The starting design was a 112-residue nanobody set against a largely helical face of the flagellar protein FliT from a Rhodospirillales bacterium.

Target sequence: MLTDLYAQLTRLHGDLQKLVAAPCRDDDAAQLFARIAAIERKIVTFPPETIDDAIIKLQMLRMEAGGDLPDWQRQMLGQVVSVLKREAGSRQPAAT

Starting binder sequence: EVQLVESGGGLVQAGGSLRLSCVASGIGFNIFSMAWYRQPPGNERDWVATIKYNITFYADSVKGRFTVSRDNAKNTLYLQMNSLEPEDTATYYCWDYFNEIWGQGTLVTVSS

Predicted structure:
Amino acid sequence: MLTDLYAQLTRLHGDLQKLVAAPCRDDDAAQLFARIAAIERKIVTFPPETIDDAIIKLQMLRMEAGGDLPDWQRQMLGQVVSVLKREAGSRQPAAT
Amino acid sequence: EVQLVESGGGLVQAGGSLRLSCVASGIGFNIFSMAWYRQPPGNERDWVATIKYNITFYADSVKGRFTVSRDNAKNTLYLQMNSLEPEDTATYYCWDYFNEIWGQGTLVTVSS
């Protein structure tokens, strides 16, 4: 599931921030980068099936393009993601 | 097919500087998750630096001396090496985490 993969990716990025904040072993950093890349490959390869999956793909593109997109393009992409998140919430009412 | 080609290696005296380049080409290229590794003679490849998105990371042995950067318009990754020491002698490789591919390497020799 792309949702589960994206949650794992988010956790690993948090782990990466901890390594940046303190001296780290070179092997630990290299292993963490390899684990992140493996999850990214799965997210890129698997086709989206839901609006939530499409949101995840767009958020991946935002992260990968980070500093390379002009500010206005990043802003436009964020606006699209925000609308899709609202629409996904409307299609799945709170009562389960 | 993604290809990585390193260049800029050579012989330099201790205390000197050198700038390495890694040019990436091919379909499916993603320069945002790239690294430099080095292999000293007779030893294993060691991680040197990573650039991911707009964030850089360095091995302790090179912090303050080496700087990784990129030029996305040219699909090129750089490694600026300052205050070089004989222990920096190695073949330097660039690595693409996403495609899991190595370049062919460029030799750096630091003489005392």
């Amino acid at each position: 599931m792309l949702t589960d993969l994206y949650a794992q990716l988010t956790r690993l990025h948090g782990d990466l921030q901890k390594l940046v904040a303190a001296p780290c072993r070179d092997d630990d950093a290299a292993q963490l980068f390899a684990r992140i890349a493996a999850i990214e490959r799965k997210i890129v390869t698997f086709p989206p099936e839901t609006i939530d999956d499409a949101i995840i793909k767009l958020q991946m593109l935002r992260m990968e393009a980070g500093g390379d997109l002009p500010d206005w393009q990043r802003q436009m992409l964020g606006q699209v993601v925000s609308v899709l998140k609202r629409e996904a919430g409307s299609r799945q009412p709170a009562a389960t | 097919e993604v290809q990585l080609v390193e260049s800029g290696g050579g012989l330099v005296q201790a205390g000197g500087s050198l700038r390495l380049s890694c040019v990436a080409s091919g379909i499916g290229f993603n320069i945002f998750s790239m690294a430099w590794y080095r292999q000293p003679p007779g030893n294993e490849r060691d991680w040197v630096a990573t650039i991911k998105y707009n964030i850089t990371f360095y091995a302790d042995s090179v912090k303050g001396r080496f700087t990784v950067s990129r030029d996305n318009a040219k699909n090129t990754l750089y490694l600026q090496m300052n205050s070089l020491e004989p222990e920096d002698t190695a073949t330097y490789y660039c690595w693409d985490y996403f495609n899991e591919i190595w370049g062919q390497g460029t030799l750096v020799t630091v003489s005392s």

Numbering is sequential along each chain and follows no antibody scheme. The binder's Trp47, Thr50, Lys52, Phe57 and Tyr97 gathered around target Phe33. Salt bridges joined binder Lys52 to target Glu40 and binder Glu100 to target Arg41, while binder Phe32 and Tyr53 lay against target Glu64. All structures and outcomes were computed, not measured, with each effect inferred from the predicted interface. Each trial was built on and compared with the best design so far, the baseline.

Trial 1 changed Lys52 to Arg, Ala59 to Val, Tyr97 to Arg and Phe98 to Met, and the predicted effect on binding was strongly detrimental. No reliable pose emerged. Losing the CDR3 rings that had covered target Phe33, Ala34, Arg41 and Val44 may have contributed.

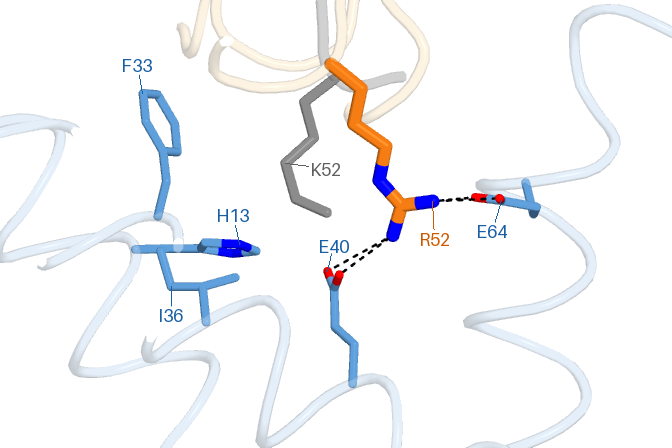
Lys52 to Arg near target Phe33 and Glu40, with the old side chain gray, the new one orange and target residues blue. Here and below, any dashes link polar atoms that lie close in one sampled model; the text goes by what most predictions agree on, which may be fewer bonds.

In trial 2, with Phe32 to Thr, Phe57 to Leu, Phe98 to Ser and Glu100 to Trp, predicted affinity declined. The binder's placement was uncertain. Plausible costs included the salt bridge to target Arg41 and the ring resting on target Leu16, Val20 and Phe33.

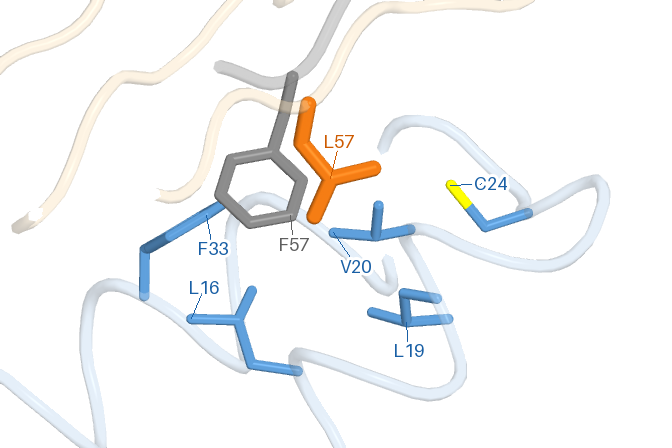
Phe57 to Leu beside target Leu16, Val20 and Phe33.

Trial 3, Ala59 to Asn and Glu100 to Lys, seemingly left modelled affinity about the same. Asn59 hydrogen-bonded to target Asp26, perhaps offsetting the replacement of a salt bridge by a like charge beside target Arg41. Binder Tyr53 also lost its hydrogen bond to target Glu40.

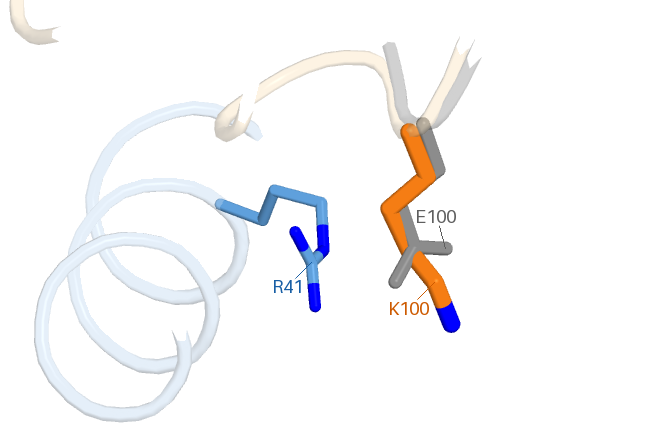
Glu100 to Lys beside target Arg41.

Trial 4 combined Phe32 to Leu, Tyr97 to Trp, Phe98 to Met and Glu100 to Tyr, for a computed loss in affinity. The acidic partner of target Arg41 was again removed, but without a dependable pose the cause remained unclear.

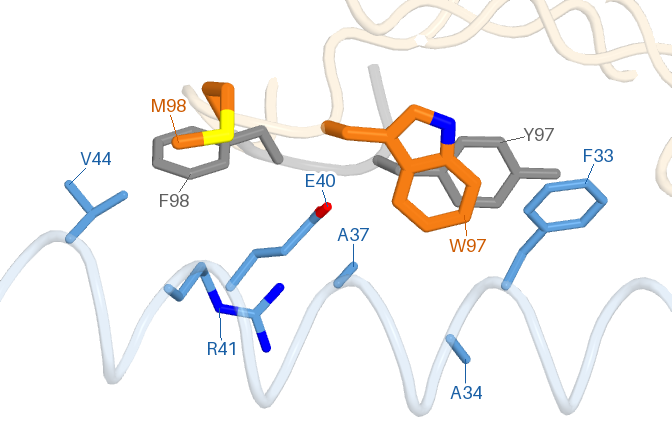
Tyr97 to Trp and Phe98 to Met near target Phe33, Arg41 and Val44.

For trial 5, Phe57 to Tyr and Tyr97 to Phe, predicted affinity was essentially unaltered. Both rings kept their contacts, and Phe97 also reached target Ala37, suggesting that the hydroxyls mattered little. The starting design remained the baseline.

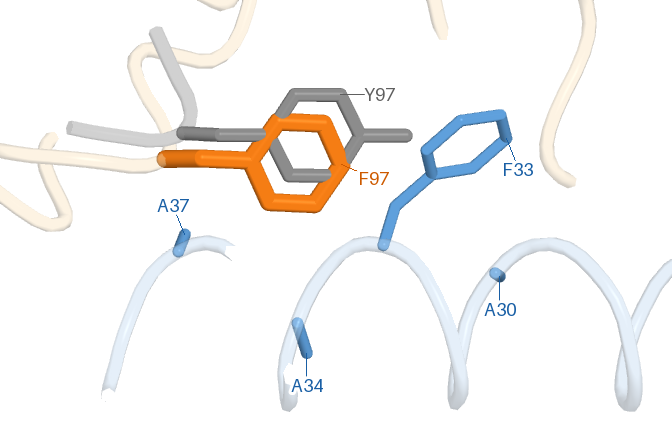
Tyr97 to Phe near target Phe33, Ala34 and Ala37.

With Ile31 to Asn and Lys52 to His in trial 6, the binder was expected to bind more tightly. Ile31 had made no stable contact, whereas Asn31 lay against target Glu64 and formed backbone hydrogen bonds with it. His52 gave up the salt bridge to target Glu40 for a hydrogen bond to target His13 and packing against target Leu16. A compact polar ring may suit this partly hydrophobic site, although neither substitution was isolated. Both were carried forward.

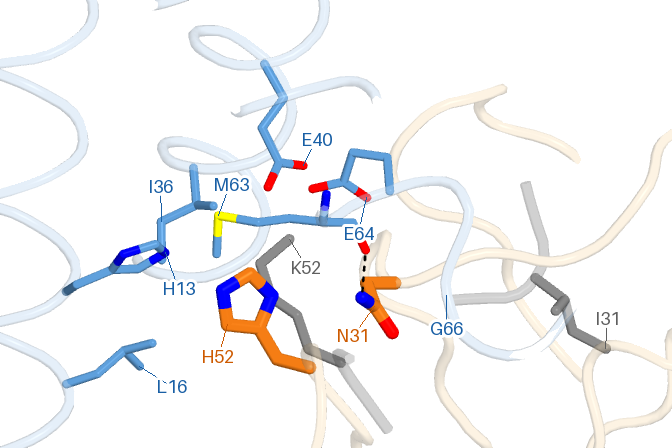
Lys52 to His and Ile31 to Asn near target His13, Leu16, Glu40 and Glu64.

Trial 7 changed Asn30 to His and Ile55 to Thr, and the predicted effect was favorable. His30 touched target Glu64 less than Asn30 had, Thr55 just reached target Val20, and binder Trp47 regained contact with target Phe33. These modest shifts did not clearly explain the gain. Both substitutions entered the baseline.

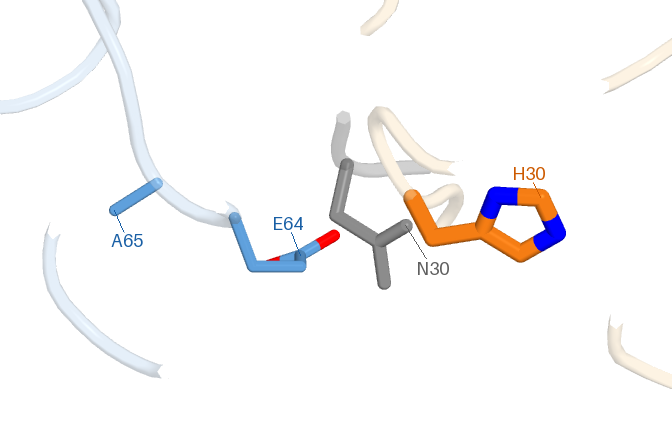
Asn30 to His beside target Glu64 and Ala65.

In trial 8, with His52 to Asn and Thr55 to Tyr, computed affinity fell. The smaller Asn52 only grazed target His13 and Leu16, losing the hydrogen bond and packing there. This may have outweighed new contacts from binder Tyr55 to target Gln17 and from binder Tyr53 to target Glu40.

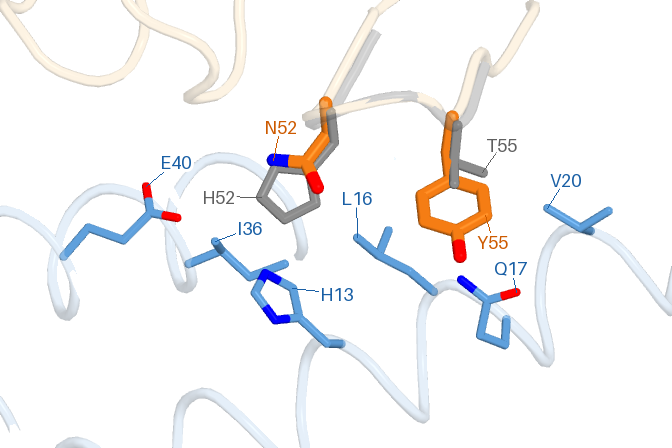
His52 to Asn and Thr55 to Tyr near target His13, Leu16 and Gln17.

Trial 9, Ser33 to Asn and Ala59 to Ile in the binder, gave lower modelled affinity than the baseline. Asn33 merely brushed the target, while Ile59 settled against target Asp26 and binder Trp47 lost that contact. Binder His52 switched its hydrogen bond from target His13 to Glu40, and binder Asn31 lost one to the backbone of target Glu64, so existing contacts may have been disturbed.

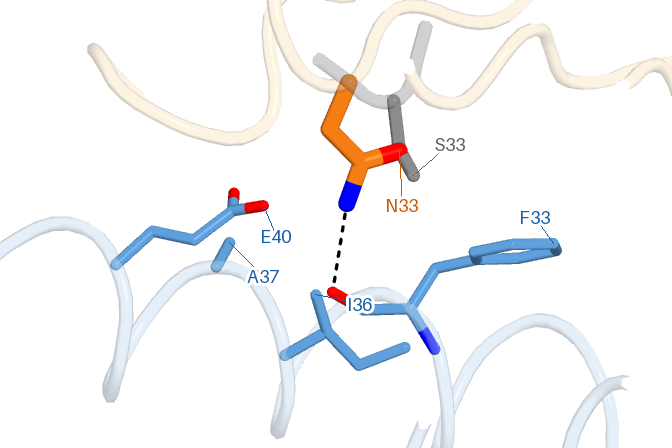
Binder Ser33 to Asn near target Phe33, Ile36, Ala37 and Glu40.

Trial 10 combined Phe29 to Leu, Phe32 to Pro, Phe98 to Tyr and Glu100 to Tyr, for a large predicted loss in affinity. The complex could not be modelled with confidence. Proline removed a ring that had met target Glu40, Met60 and Glu64 and may have distorted CDR1, while Tyr100 offered target Arg41 no opposite charge.

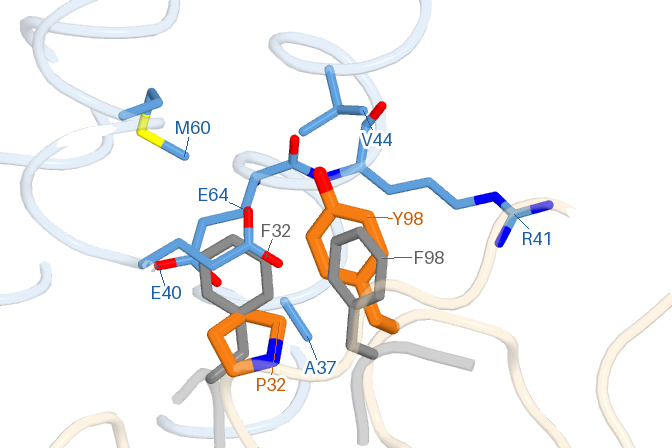
Phe98 to Tyr and Phe32 to Pro near target Arg41, Val44, Met60 and Glu64.

For trial 11, Asn54 to Lys and Tyr97 to Phe, predicted affinity was about unchanged. Phe97 preserved the tyrosine's contacts. Lys54 formed a salt bridge with target Asp68 where Asn54 had lacked a partner, but such bridges often add little when exposed to water. The pair was not retained.

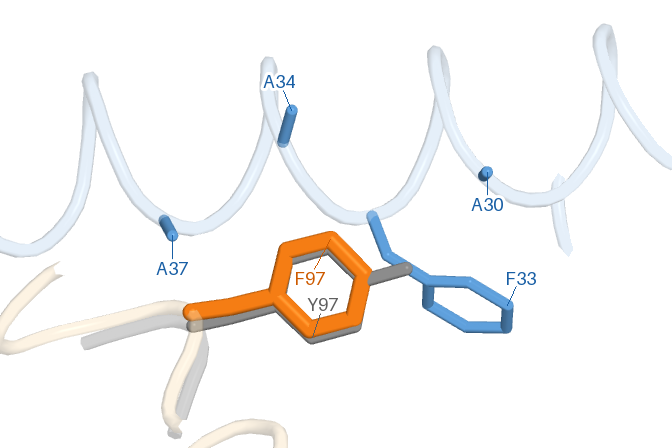
Tyr97 to Phe beside target Ala30, Phe33 and Ala34.

With Thr50 to Leu and Thr55 to Val in trial 12, the binder was expected to bind less tightly. Leu50 extended to target Ala29 and Ala30, and Val55 met target Leu16, but binder Trp47 lost contact with target Phe33. Added bulk at position 50 may have crowded the tryptophan.

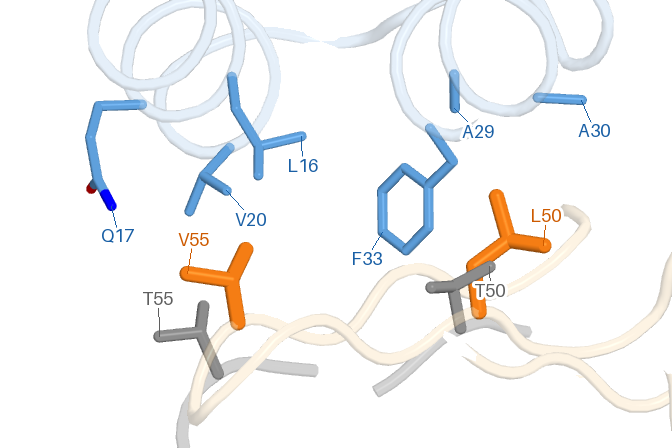
Thr50 to Leu and Thr55 to Val near target Leu16, Ala29, Ala30 and Phe33.

Trial 13 changed Gly28 to Thr, Phe29 to Ile, Asn54 to Lys and Tyr97 to Phe, and the computed effect on binding was favorable. Neither Thr28 nor Ile29 contacted the target consistently, Lys54 only skimmed target Gly67, and Phe97 kept the earlier contacts. Because the last two substitutions had been neutral together in trial 11, the gain apparently required one or both CDR1 changes, possibly through loop shape. All four were carried forward.

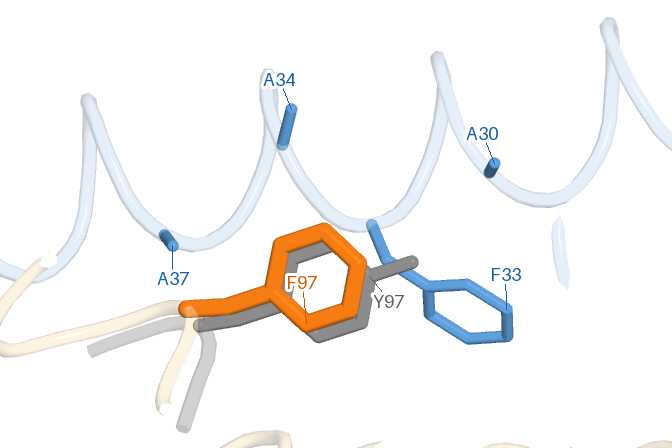
Tyr97 to Phe with target Phe33, Ala34 and Ala37.

In trial 14, with Asn31 to Ala, Thr50 to Met, Tyr53 to Asp and Ala59 to Lys, predicted affinity declined. Ala31 lacked the side-chain hydrogen bonds to target Asp68 and the Glu64 backbone. Asp53 abandoned the packing on target Met63 and Glu64 and brought negative charge toward an acidic region. With Met50, as with Leu50, binder Trp47 lost contact with target Phe33. Any of these could have contributed.

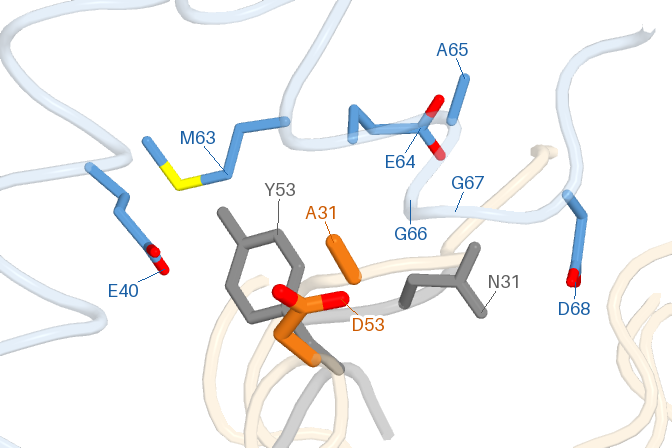
Asn31 to Ala and Tyr53 to Asp near target Met63, Glu64 and Asp68.

Trial 15, Thr50 to Asp and Phe97 to Tyr, gave far lower modelled affinity than the baseline. Both positions still met target Phe33, but hydrogen bonds from binder Asn31 to target Asp68 and from binder His52 to target His13 disappeared. Since either ring had been tolerated at position 97, the likelier cause was a carboxylate pressed against a hydrophobic surface.

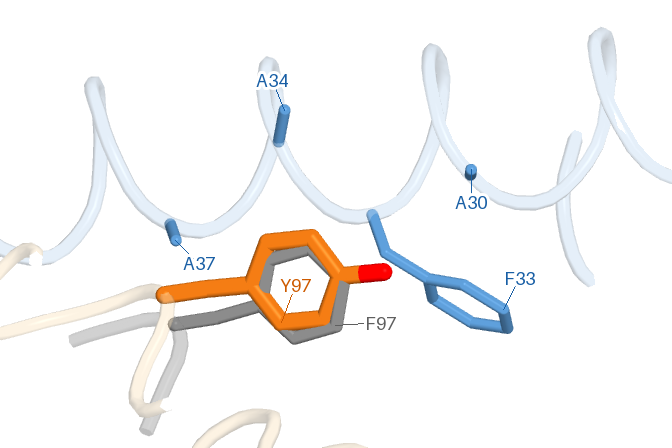
Phe97 to Tyr near target Phe33, Ala34 and Ala37.

Trial 16 combined Thr50 to Trp, His52 to Met, Tyr53 to Lys and Phe97 to Trp, for a large computed loss in affinity. No trustworthy pose resulted. Two tryptophans may have overfilled the space around target Phe33, and methionine was unlikely to replace the hydrogen bond to target His13.

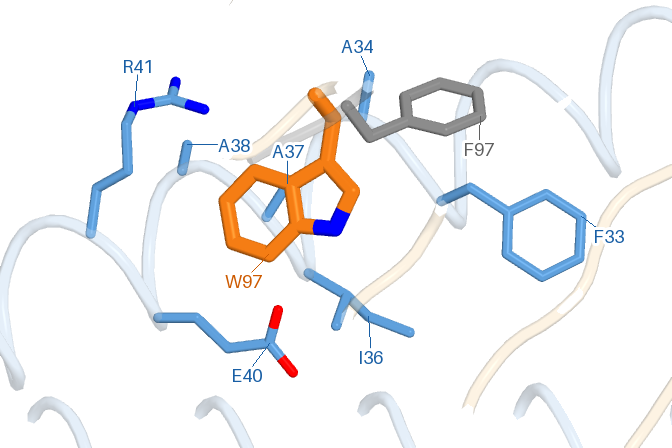
Phe97 to Trp, with the variant laid onto the earlier design's pose, near target Phe33, Ala37 and Arg41.

The best design was that of trial 13. Its predicted binding was far better than the starting design's, and its interface was modelled with moderate confidence.

Final binder sequence: EVQLVESGGGLVQAGGSLRLSCVASGITIHNFSMAWYRQPPGNERDWVATIHYKTTFYADSVKGRFTVSRDNAKNTLYLQMNSLEPEDTATYYCWDFFNEIWGQGTLVTVSS

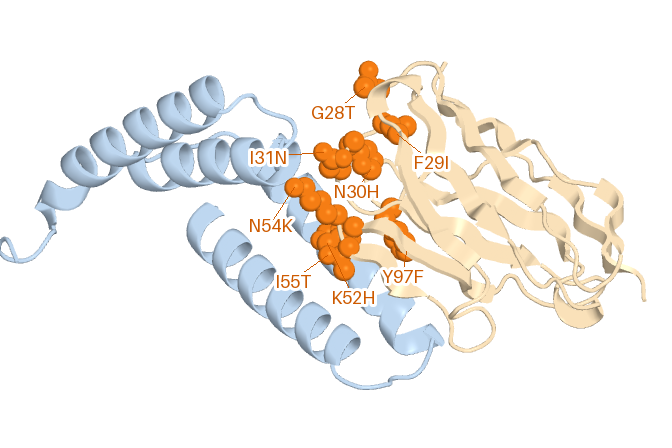
The final complex, with the target pale blue, the binder pale orange and side chains that differ from the start as orange spheres.

Overall, the predictions favored aromatic cover of the target's hydrophobic patch around Phe33, supplied by binder Trp47 and by Phe or Tyr at positions 57 and 97, with a small, uncharged Thr50. They favored binder His52 facing target His13 and Leu16, and binder Asn31 hydrogen-bonding to target Glu64 and Asp68. Rings at binder positions 32, 53 and 98 covered target Val44, Met60, Met63 and Glu64. Binder Glu100 paired with target Arg41, although one variant tolerated its reversal. The predictions disfavored variants with bulk or charge at position 50, replacements of His52 or Asn31, or loss of the interface rings, though each came with other substitutions. Extra contacts alone did not reliably raise predicted affinity.